# Mutating a minibinder against an Htaa domain-containing protein

The target is an Htaa domain-containing protein from an unclassified Sphingomonas.

Target sequence: MSEEEGFPGLGWPIRGSFARYVGSLPDGRAALDGAIVASRLCGLVFRLADMGGFDAASGSGVLKFGGRIGFTGHFGMLRLDIAEPWLLIESGAGMLSIAGRSGAEGQDRFDLAAFRIVWSDAAHMEGQGEALALTARGAALFGGAYAEGAELDPFILRLAQ

Starting binder sequence: PTISLEEFMRLVDQQIADLGLSEDTAEDMRAHQVAFHKEDPERALEVAEQMRRDHAARKKAQQ

Co-folded model of the target and the binder:
């Protein structure tokens, strides 16, 4: 497996300590559909699906990524789905949204975490998301284990091969 | 019947020690188990009973 497999895309472990917690459970599972566990840099990559709404000159707009990871454990009482992350970026800040389960046809998205982005190039083709902070709806997705504003792992953004 | 949060978390901490979990993994386990106990206290009792059995089995295997 190439360490860069899944790019161009969003390299985002979501929250590594959580994933390790799920892995410690006797019935813990992570199920992937379109997301790739291959990158040494971050371990989980959501492939770039669309950047037609992104203005590379300004580094602003909408970036859409595909794929899904579902975590389960504790006899079904632990369940978390992260699907089709999108980044809405404006002026070095952004909102990461995911597809909602109730809107499986792509009708319903919700904002998961706010972030800041730091670009490593002037063309805005490579960067890192940092200071990810859960929204209230994002915190609810984790069943109350983390408060609104709690930090998620940084992500790596690579838009060119 | 239910189990107090204090006793439930004692069993969680015992399981963390039994499994040798890293500190950051243990912190996430504790956070999720606190939330679970609050959300479903009857199911938490069932989980606690299983944690007790698992610990007892582990101690016998070490004798």
């Amino acid at each position: 497996m190439s360490e860069e497999e899944g790019f161009p895309g969003l390299g985002w472990p979501i929250r590594g300590s959580f994933a390790r917690y799920v892995g410690s459970l006797p019935d813990g599972r992570a199920a992937l559909d379109g997301a790739i566990v291959a990158s040494r840099l971050c371990g989980l990559v959501f492939r770039l699906a669309d950047m037609g709404g992104f203005d590379a000159a300004s580094g602003s707009g909408v970036l859409k990524f595909g794929g899904r990871i579902g975590f389960t454990g504790h006899f079904g009482m632990l369940r978390l789905d992260i699907a089709e992350p999108w980044l809405l970026i404006e002026s070095g800040a952004g909102m990461l949204s995911i597809a909602g389960r109730s809107g499986a046809e792509g009708q319903d998205r919700f904002d998961l975490a706010a972030f800041r982005i730091v670009w490593s190039d002037a063309a805005h083709m490579e960067g890192q998301g940092e200071a990810l902070a859960l929204t209230a709806r994002g915190a609810a997705l984790f069943g109350g284990a983390y408060a609104e504003g709690a930090e998620l792992d940084p992500f790596i953004l690579r838009l060119a091969q | 019947p239910t189990i107090s949060l204090e006793e439930f978390m004692r069993l969680v901490d015992q399981q963390i020690a039994d499994l040798g979990l890293s500190e950051d993994t243990a912190e996430d386990m504790r956070a999720h188990q606190v939330a679970f106990h609050k959300e479903d206290p009857e199911r938490a009792l069932e989980v606690a009973e299983q944690m007790r059995r698992d610990h007892a089995a582990r101690k016998k295997a070490q004798q």

All structures and outcomes here are computed predictions, untested by experiment.

## Step 1: D24N and R43T

The starting binder is the first working design, the baseline for comparison. Its D24, in helix 2, touches target S17 and forms a salt bridge with R20; its R43, in helix 3, rests on target M77. Does the D24N/R43T variant gain or lose predicted affinity?

Prediction: It loses affinity, and its placement becomes uncertain. Both mutations remove a charge, and either could be responsible.

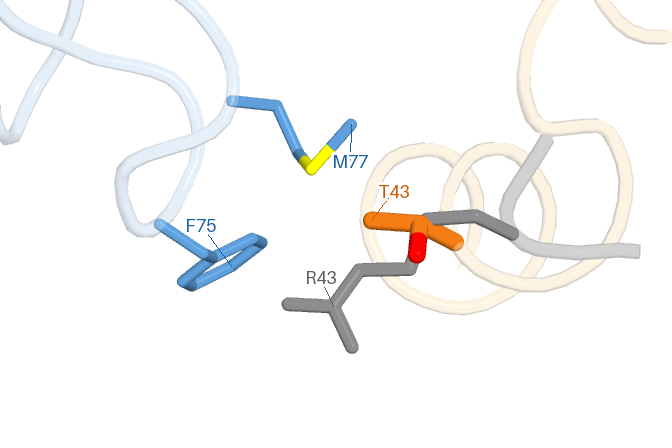
R43T near target F75 and M77, with the old side chain gray, the new one orange and target residues blue. Each close-up shows one of several predicted models, with close polar atoms joined by dashes; the text follows the consensus of the predictions, so the two can differ.

## Step 2: A31I

Binder A31, in helix 2, sits against target A145. What is the net effect of A31I on predicted binding?

Prediction: A net loss, with no reliable docking. Branched isoleucine probably needs more room than this spot offers.

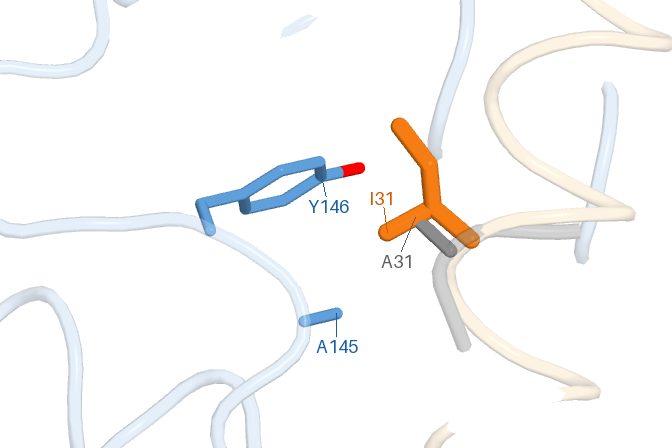
A31I beside target A145 and Y146.

## Step 3: L21F and M29Q

Binder L21, in a loop, grazes target S24, while M29 in helix 2 lies on target Y21. Is L21F/M29Q predicted to be beneficial, detrimental or neutral?

Prediction: Detrimental. The complex is poorly defined, so the added loop bulk and the more polar residue at 29 both remain suspects.

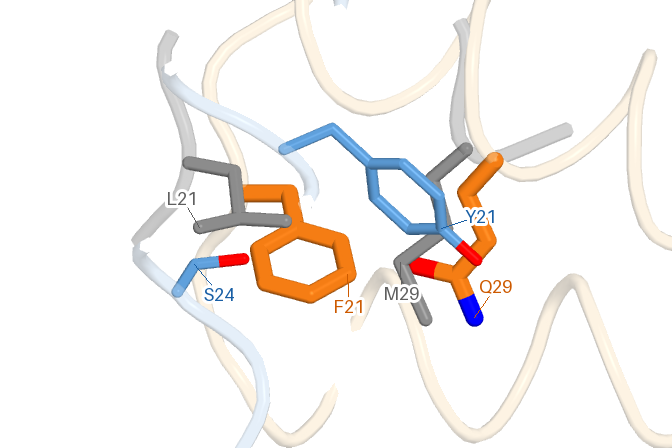
M29Q and L21F with target Y21 and S24.

## Step 4: L21P and D28N

Binder L21 brushes target S24. D28, in helix 2, forms a salt bridge with target R15, packs and hydrogen-bonds with S17 and Y146, and hydrogen-bonds to the F18 backbone. Does L21P/D28N reduce predicted binding?

Prediction: Yes, sharply, and no dependable pose emerges. Asparagine cannot form the salt bridge, but proline may also distort the loop.

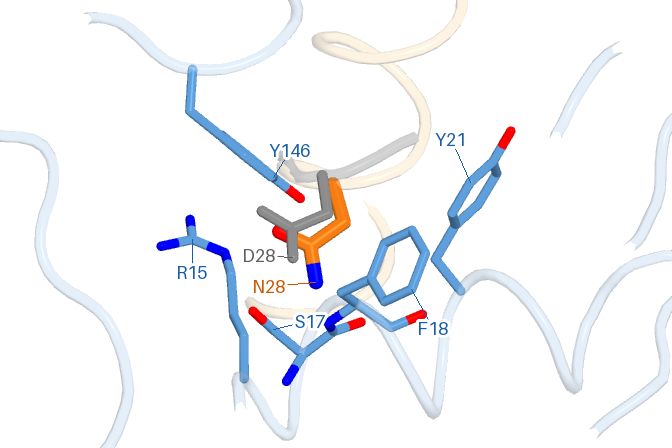
D28N overlaid on the earlier pose, with target R15, S17, F18 and Y146.

## Step 5: D28S

Binder D28 changes alone, amid its bonds to target R15, S17, F18 and Y146. Is D28S predicted to be a better, worse or equivalent binder?

Prediction: A much worse binder, with uncertain placement. Short, neutral serine probably cannot replace a carboxylate that pairs with arginine and accepts several hydrogen bonds.

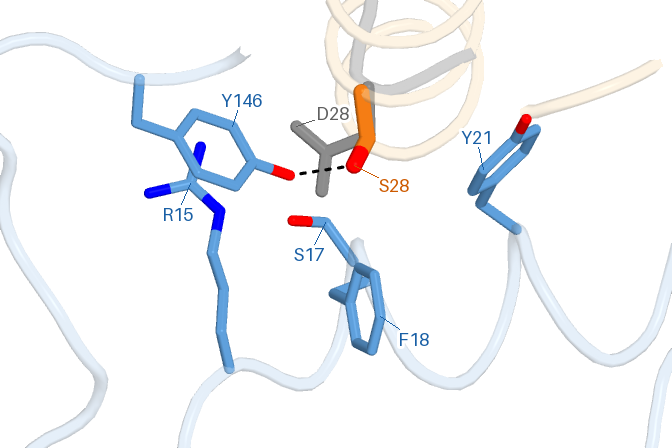
D28S among target R15, S17, F18 and Y146.

## Step 6: T25W and Q33S

In helix 2, binder T25 touches target R20 and Y21, and Q33 packs and hydrogen-bonds with target H74. Does T25W/Q33S gain or lose predicted affinity?

Prediction: It loses a great deal, and the docking is unresolved. Tryptophan may crowd the target, or serine may fall short of H74.

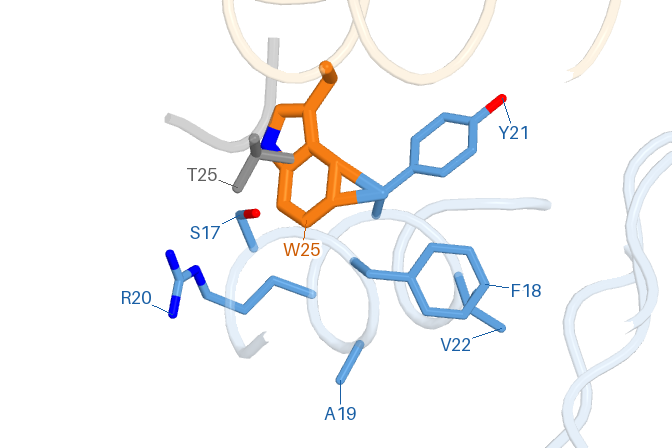
T25W near target S17, R20 and Y21.

## Step 7: D28R and A31R

Binder D28 pairs with target R15, and A31 meets target A145. What is the net effect of D28R/A31R on predicted binding?

Prediction: A large net loss, without a trustworthy pose. Charge reversal beside R15 and crowding at A145 are both plausible, since each position has already resisted a single mutation.

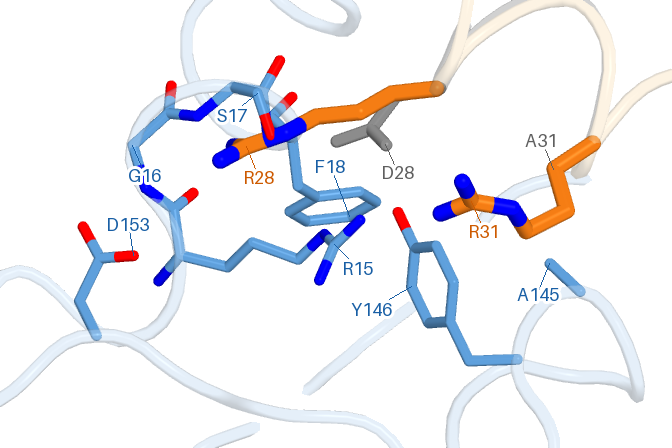
D28R and A31R overlaid on the earlier pose, with target R15, A145 and Y146.

## Step 8: H32Q

Binder H32, in helix 2, nestles among target F18, Y21, A145 and Y146 and hydrogen-bonds to Y146. Is H32Q predicted to be beneficial, detrimental or neutral?

Prediction: Strongly detrimental, leaving the binder's position unclear. Glutamine can still hydrogen-bond, which suggests that this aromatic pocket depends on the ring.

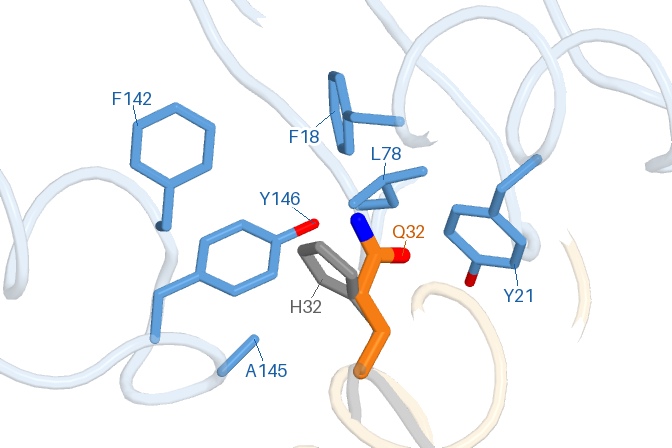
H32Q overlaid on the earlier pose, with target F18, Y21, A145 and Y146.

## Step 9: E39R

Binder E39, in helix 2, has no lasting contact with the target. Does E39R reduce predicted binding?

Prediction: No, it increases it, and E39R joins the working design. Arginine touches target G143 and hydrogen-bonds to the backbones of M77 and G143. Its long side chain likely reaches carbonyl oxygens, to which glutamate cannot donate hydrogen bonds.

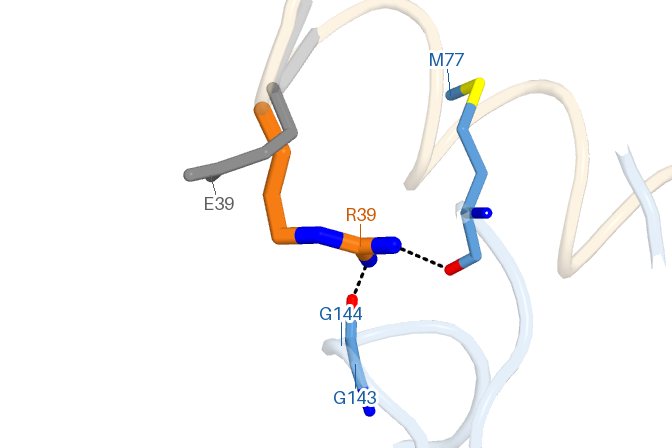
E39R with target M77, G143 and G144.

## Step 10: R43F

Binder R43 rests on target M77 and now also hydrogen-bonds to the F75 backbone. Is R43F predicted to be a better, worse or equivalent binder?

Prediction: A much worse binder. Phenylalanine keeps the M77 contact but loses the hydrogen bond, and binder D28 stops packing against target F18. Hydrophobic contact alone seems insufficient here.

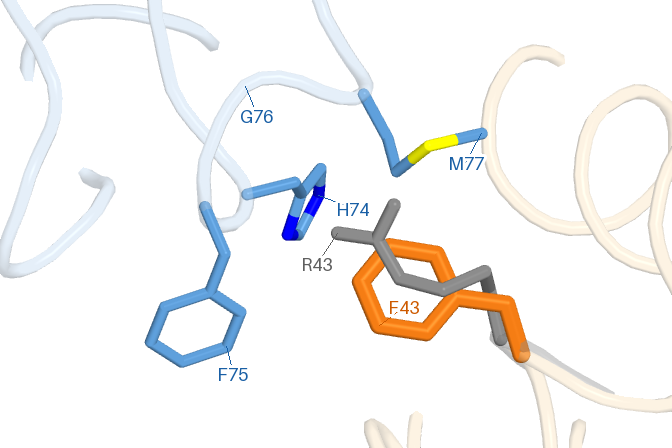
R43F beside target F75 and M77.

## Step 11: L21E

In the working design, binder L21 leans on target S24. Does L21E gain or lose predicted affinity?

Prediction: It loses heavily. Glutamate only skims target R20, binder D24 loses its R20 salt bridge and S17 contact, and binder T25 leaves target Y21. A second acid near R20 may unsettle this end of the interface.

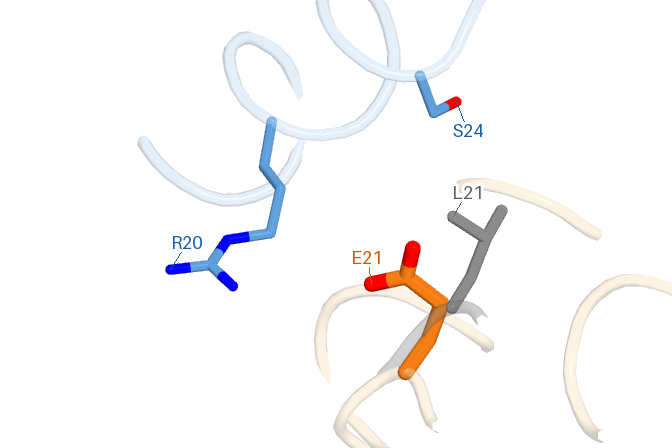
L21E with target R20 and S24.

## Step 12: M29A

Binder M29 lies against target Y21. What is the net effect of M29A on predicted binding?

Prediction: Essentially none, and the working design keeps methionine. Alanine still touches target Y21, so the longer side chain apparently adds little.

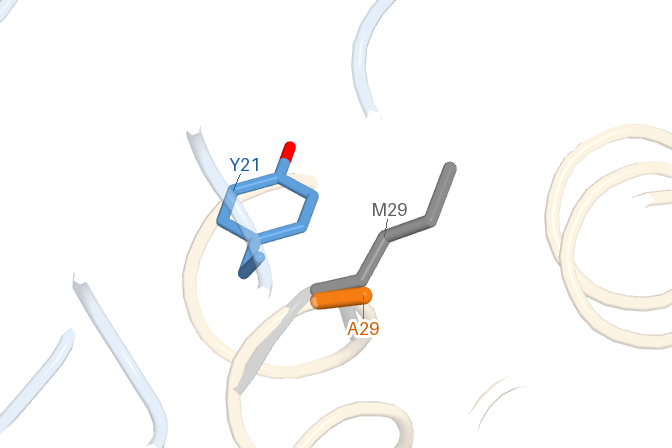
M29A beside target Y21.

## Step 13: M29W and F36Y

Binder M29 meets target Y21, while F36, in helix 2, contacts target H74, M77 and L78. Is M29W/F36Y predicted to be beneficial, detrimental or neutral?

Prediction: Strongly detrimental, with no credible docking. Tryptophan may be too large, or tyrosine's hydroxyl may suit its largely nonpolar surroundings poorly.

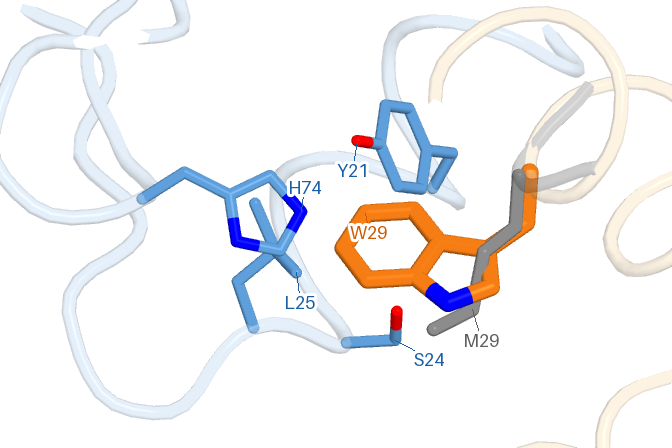
M29W overlaid on the earlier pose, with target Y21, S24, L25 and H74.

## Step 14: T25W

Binder T25, against target R20 and Y21, now changes without Q33S. Does T25W reduce predicted binding?

Prediction: Yes, greatly, and the pose is again unreliable. Tryptophan probably cannot fit so close to the target's helix. It could explain step 6 by itself, leaving the effect of Q33S unknown.

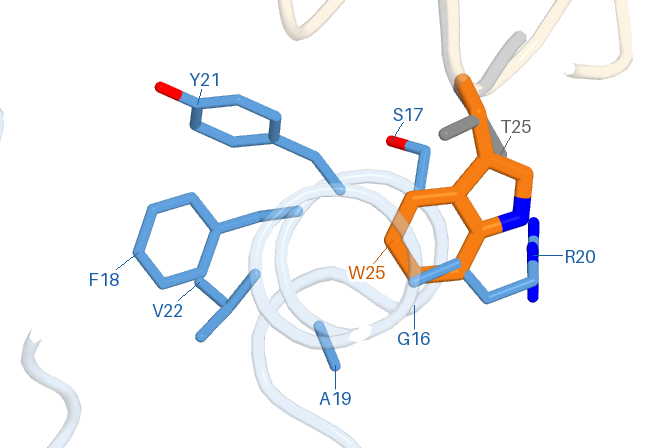
T25W overlaid on the earlier pose, with target S17, R20 and Y21.

## Step 15: R39Q and V47T

Binder R39 hydrogen-bonds to the backbones of target M77 and G143; V47, in helix 3, touches target F75. Is R39Q/V47T predicted to be a better, worse or equivalent binder?

Prediction: A worse binder. Glutamine touches M77 but keeps only the G143 hydrogen bond, and threonine scarcely meets F75. Binder Q33, A35 and R43 lose packing with target H74, G144 and M77, respectively. Shorter reach at 39, added polarity at 47, or both may be responsible.

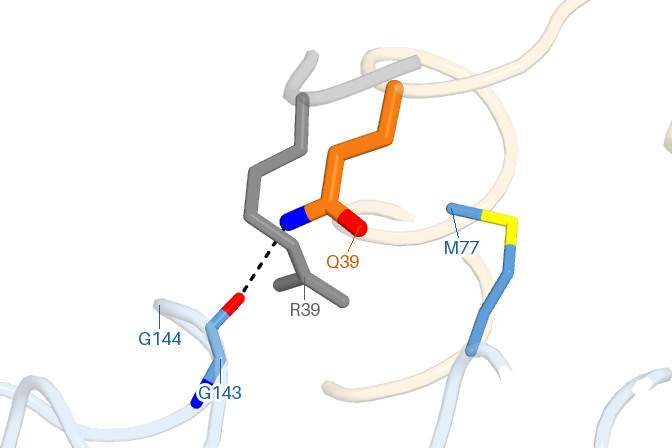
R39Q with target M77, G143 and G144.

## Step 16: H32E

Binder H32 sits among target F18, Y21, F142, A145 and Y146, hydrogen-bonded to the last. Does H32E gain or lose predicted affinity?

Prediction: It loses a great deal, and no clear binding mode remains. Glutamate lacks a ring, as glutamine does, and burying its charge probably adds a cost.

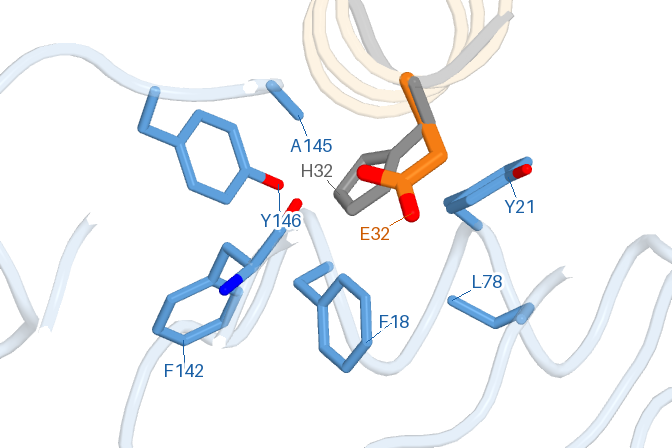
H32E overlaid on the earlier pose, with target F18, Y21, F142 and Y146.

## Step 17: H32F and V34A

Binder H32 occupies that same pocket, while V34, also in helix 2, makes no persistent target contact. What is the net effect of H32F/V34A on predicted binding?

Prediction: A net gain, and both mutations enter the working design. Phenylalanine gives up the Y146 hydrogen bond but keeps the packing partners and adds target L78; A34 stays clear of the target. Binder L19, D28 and A44 gain contacts with target P26, Y21 and M77, respectively. Binder T25 leaves target R20, D28 stops packing on F18, and Q33 loses its H74 hydrogen bond. A nonpolar ring plausibly fills the pocket better, although neither mutation is tested alone.

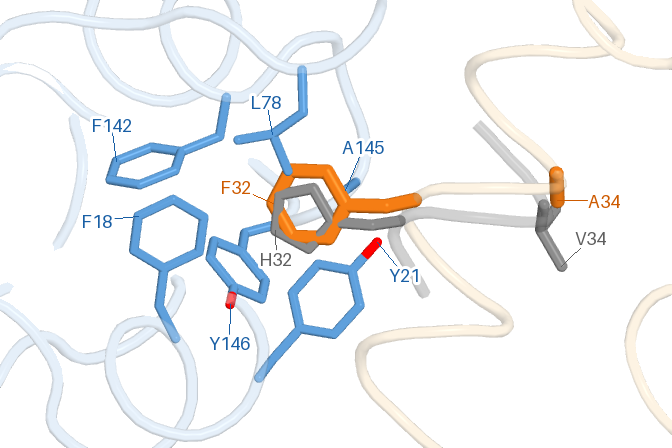
H32F and V34A, with target F18, Y21, L78, F142 and Y146.

## Step 18: A35R and Q50T

Binder A35, in helix 2, lightly brushes target G143, G144 and A145; Q50, in helix 3, rests on target F75. Is A35R/Q50T predicted to be beneficial, detrimental or neutral?

Prediction: Strongly detrimental, with the docking in doubt. Arginine may collide with the target's loop, or threonine may lose the F75 contact.

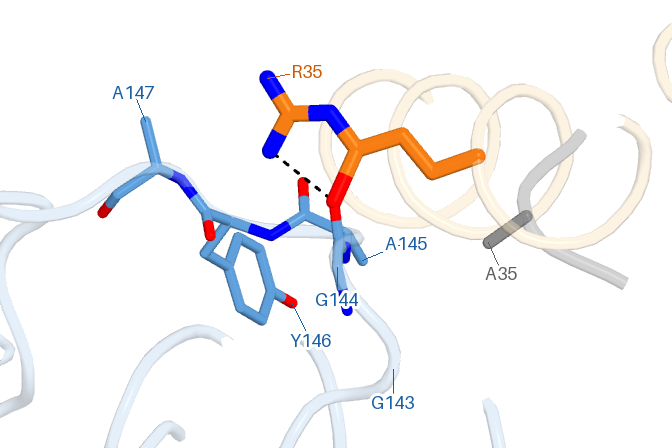
A35R beside target G143, G144 and A145.

## Step 19: T25S

Binder T25 now touches only target Y21. Does T25S reduce predicted binding?

Prediction: No, it increases it, and T25S is kept. Serine retains the Y21 contact and hydrogen-bonds to the target's S17 backbone. Binder L21 gains target Y21 and D28 regains packing with F18, while L19 leaves P26. Dropping a methyl group probably lets the hydroxyl settle into a space too tight for tryptophan.

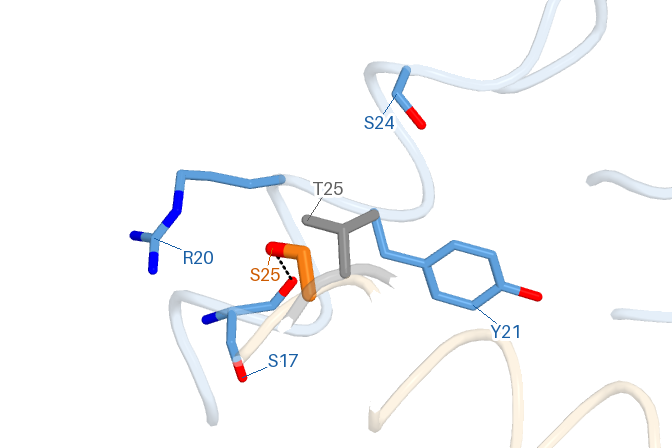
T25S with target S17, R20 and Y21.

## The final design

The best design overall carries T25S, H32F, V34A and E39R. It is predicted to bind far better than the starting binder, with a confidently modelled interface.

Final binder sequence: PTISLEEFMRLVDQQIADLGLSEDSAEDMRAFQAAFHKRDPERALEVAEQMRRDHAARKKAQQ

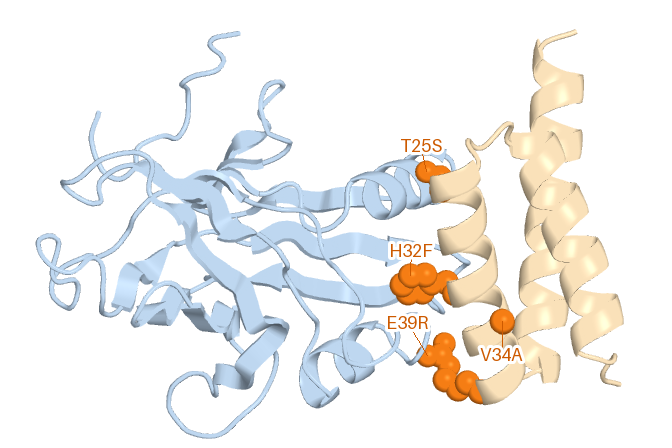
The final complex, with the target pale blue, the binder pale orange and side chains that differ from the start as orange spheres.

## What this target wants from a binder

The predictions favor an interface built on the binder's helix 2, with aspartate at 28 facing target R15, S17, F18 and Y146, and a ring at 32 in the neighboring aromatic pocket. Phenylalanine does best there, in a variant that also carries V34A. Arginines at 39 and 43 supply hydrogen bonds to the target's backbone at M77 and F75.

Small side chains are favored at the close approaches: serine at 25, alanine at 31 and, less certainly, alanine at 35. Position 29 accepts methionine or alanine. Binder D24 pairs with target R20, while F36, V47 and Q50 help cover the target's H74 to L78 stretch, though these four are changed only in pairs of mutations.

The predictions argue against bulk at 25 or 31, glutamate at 21, removing the carboxylate at 28, flexible polar side chains at 32, and trading arginine for phenylalanine at 43.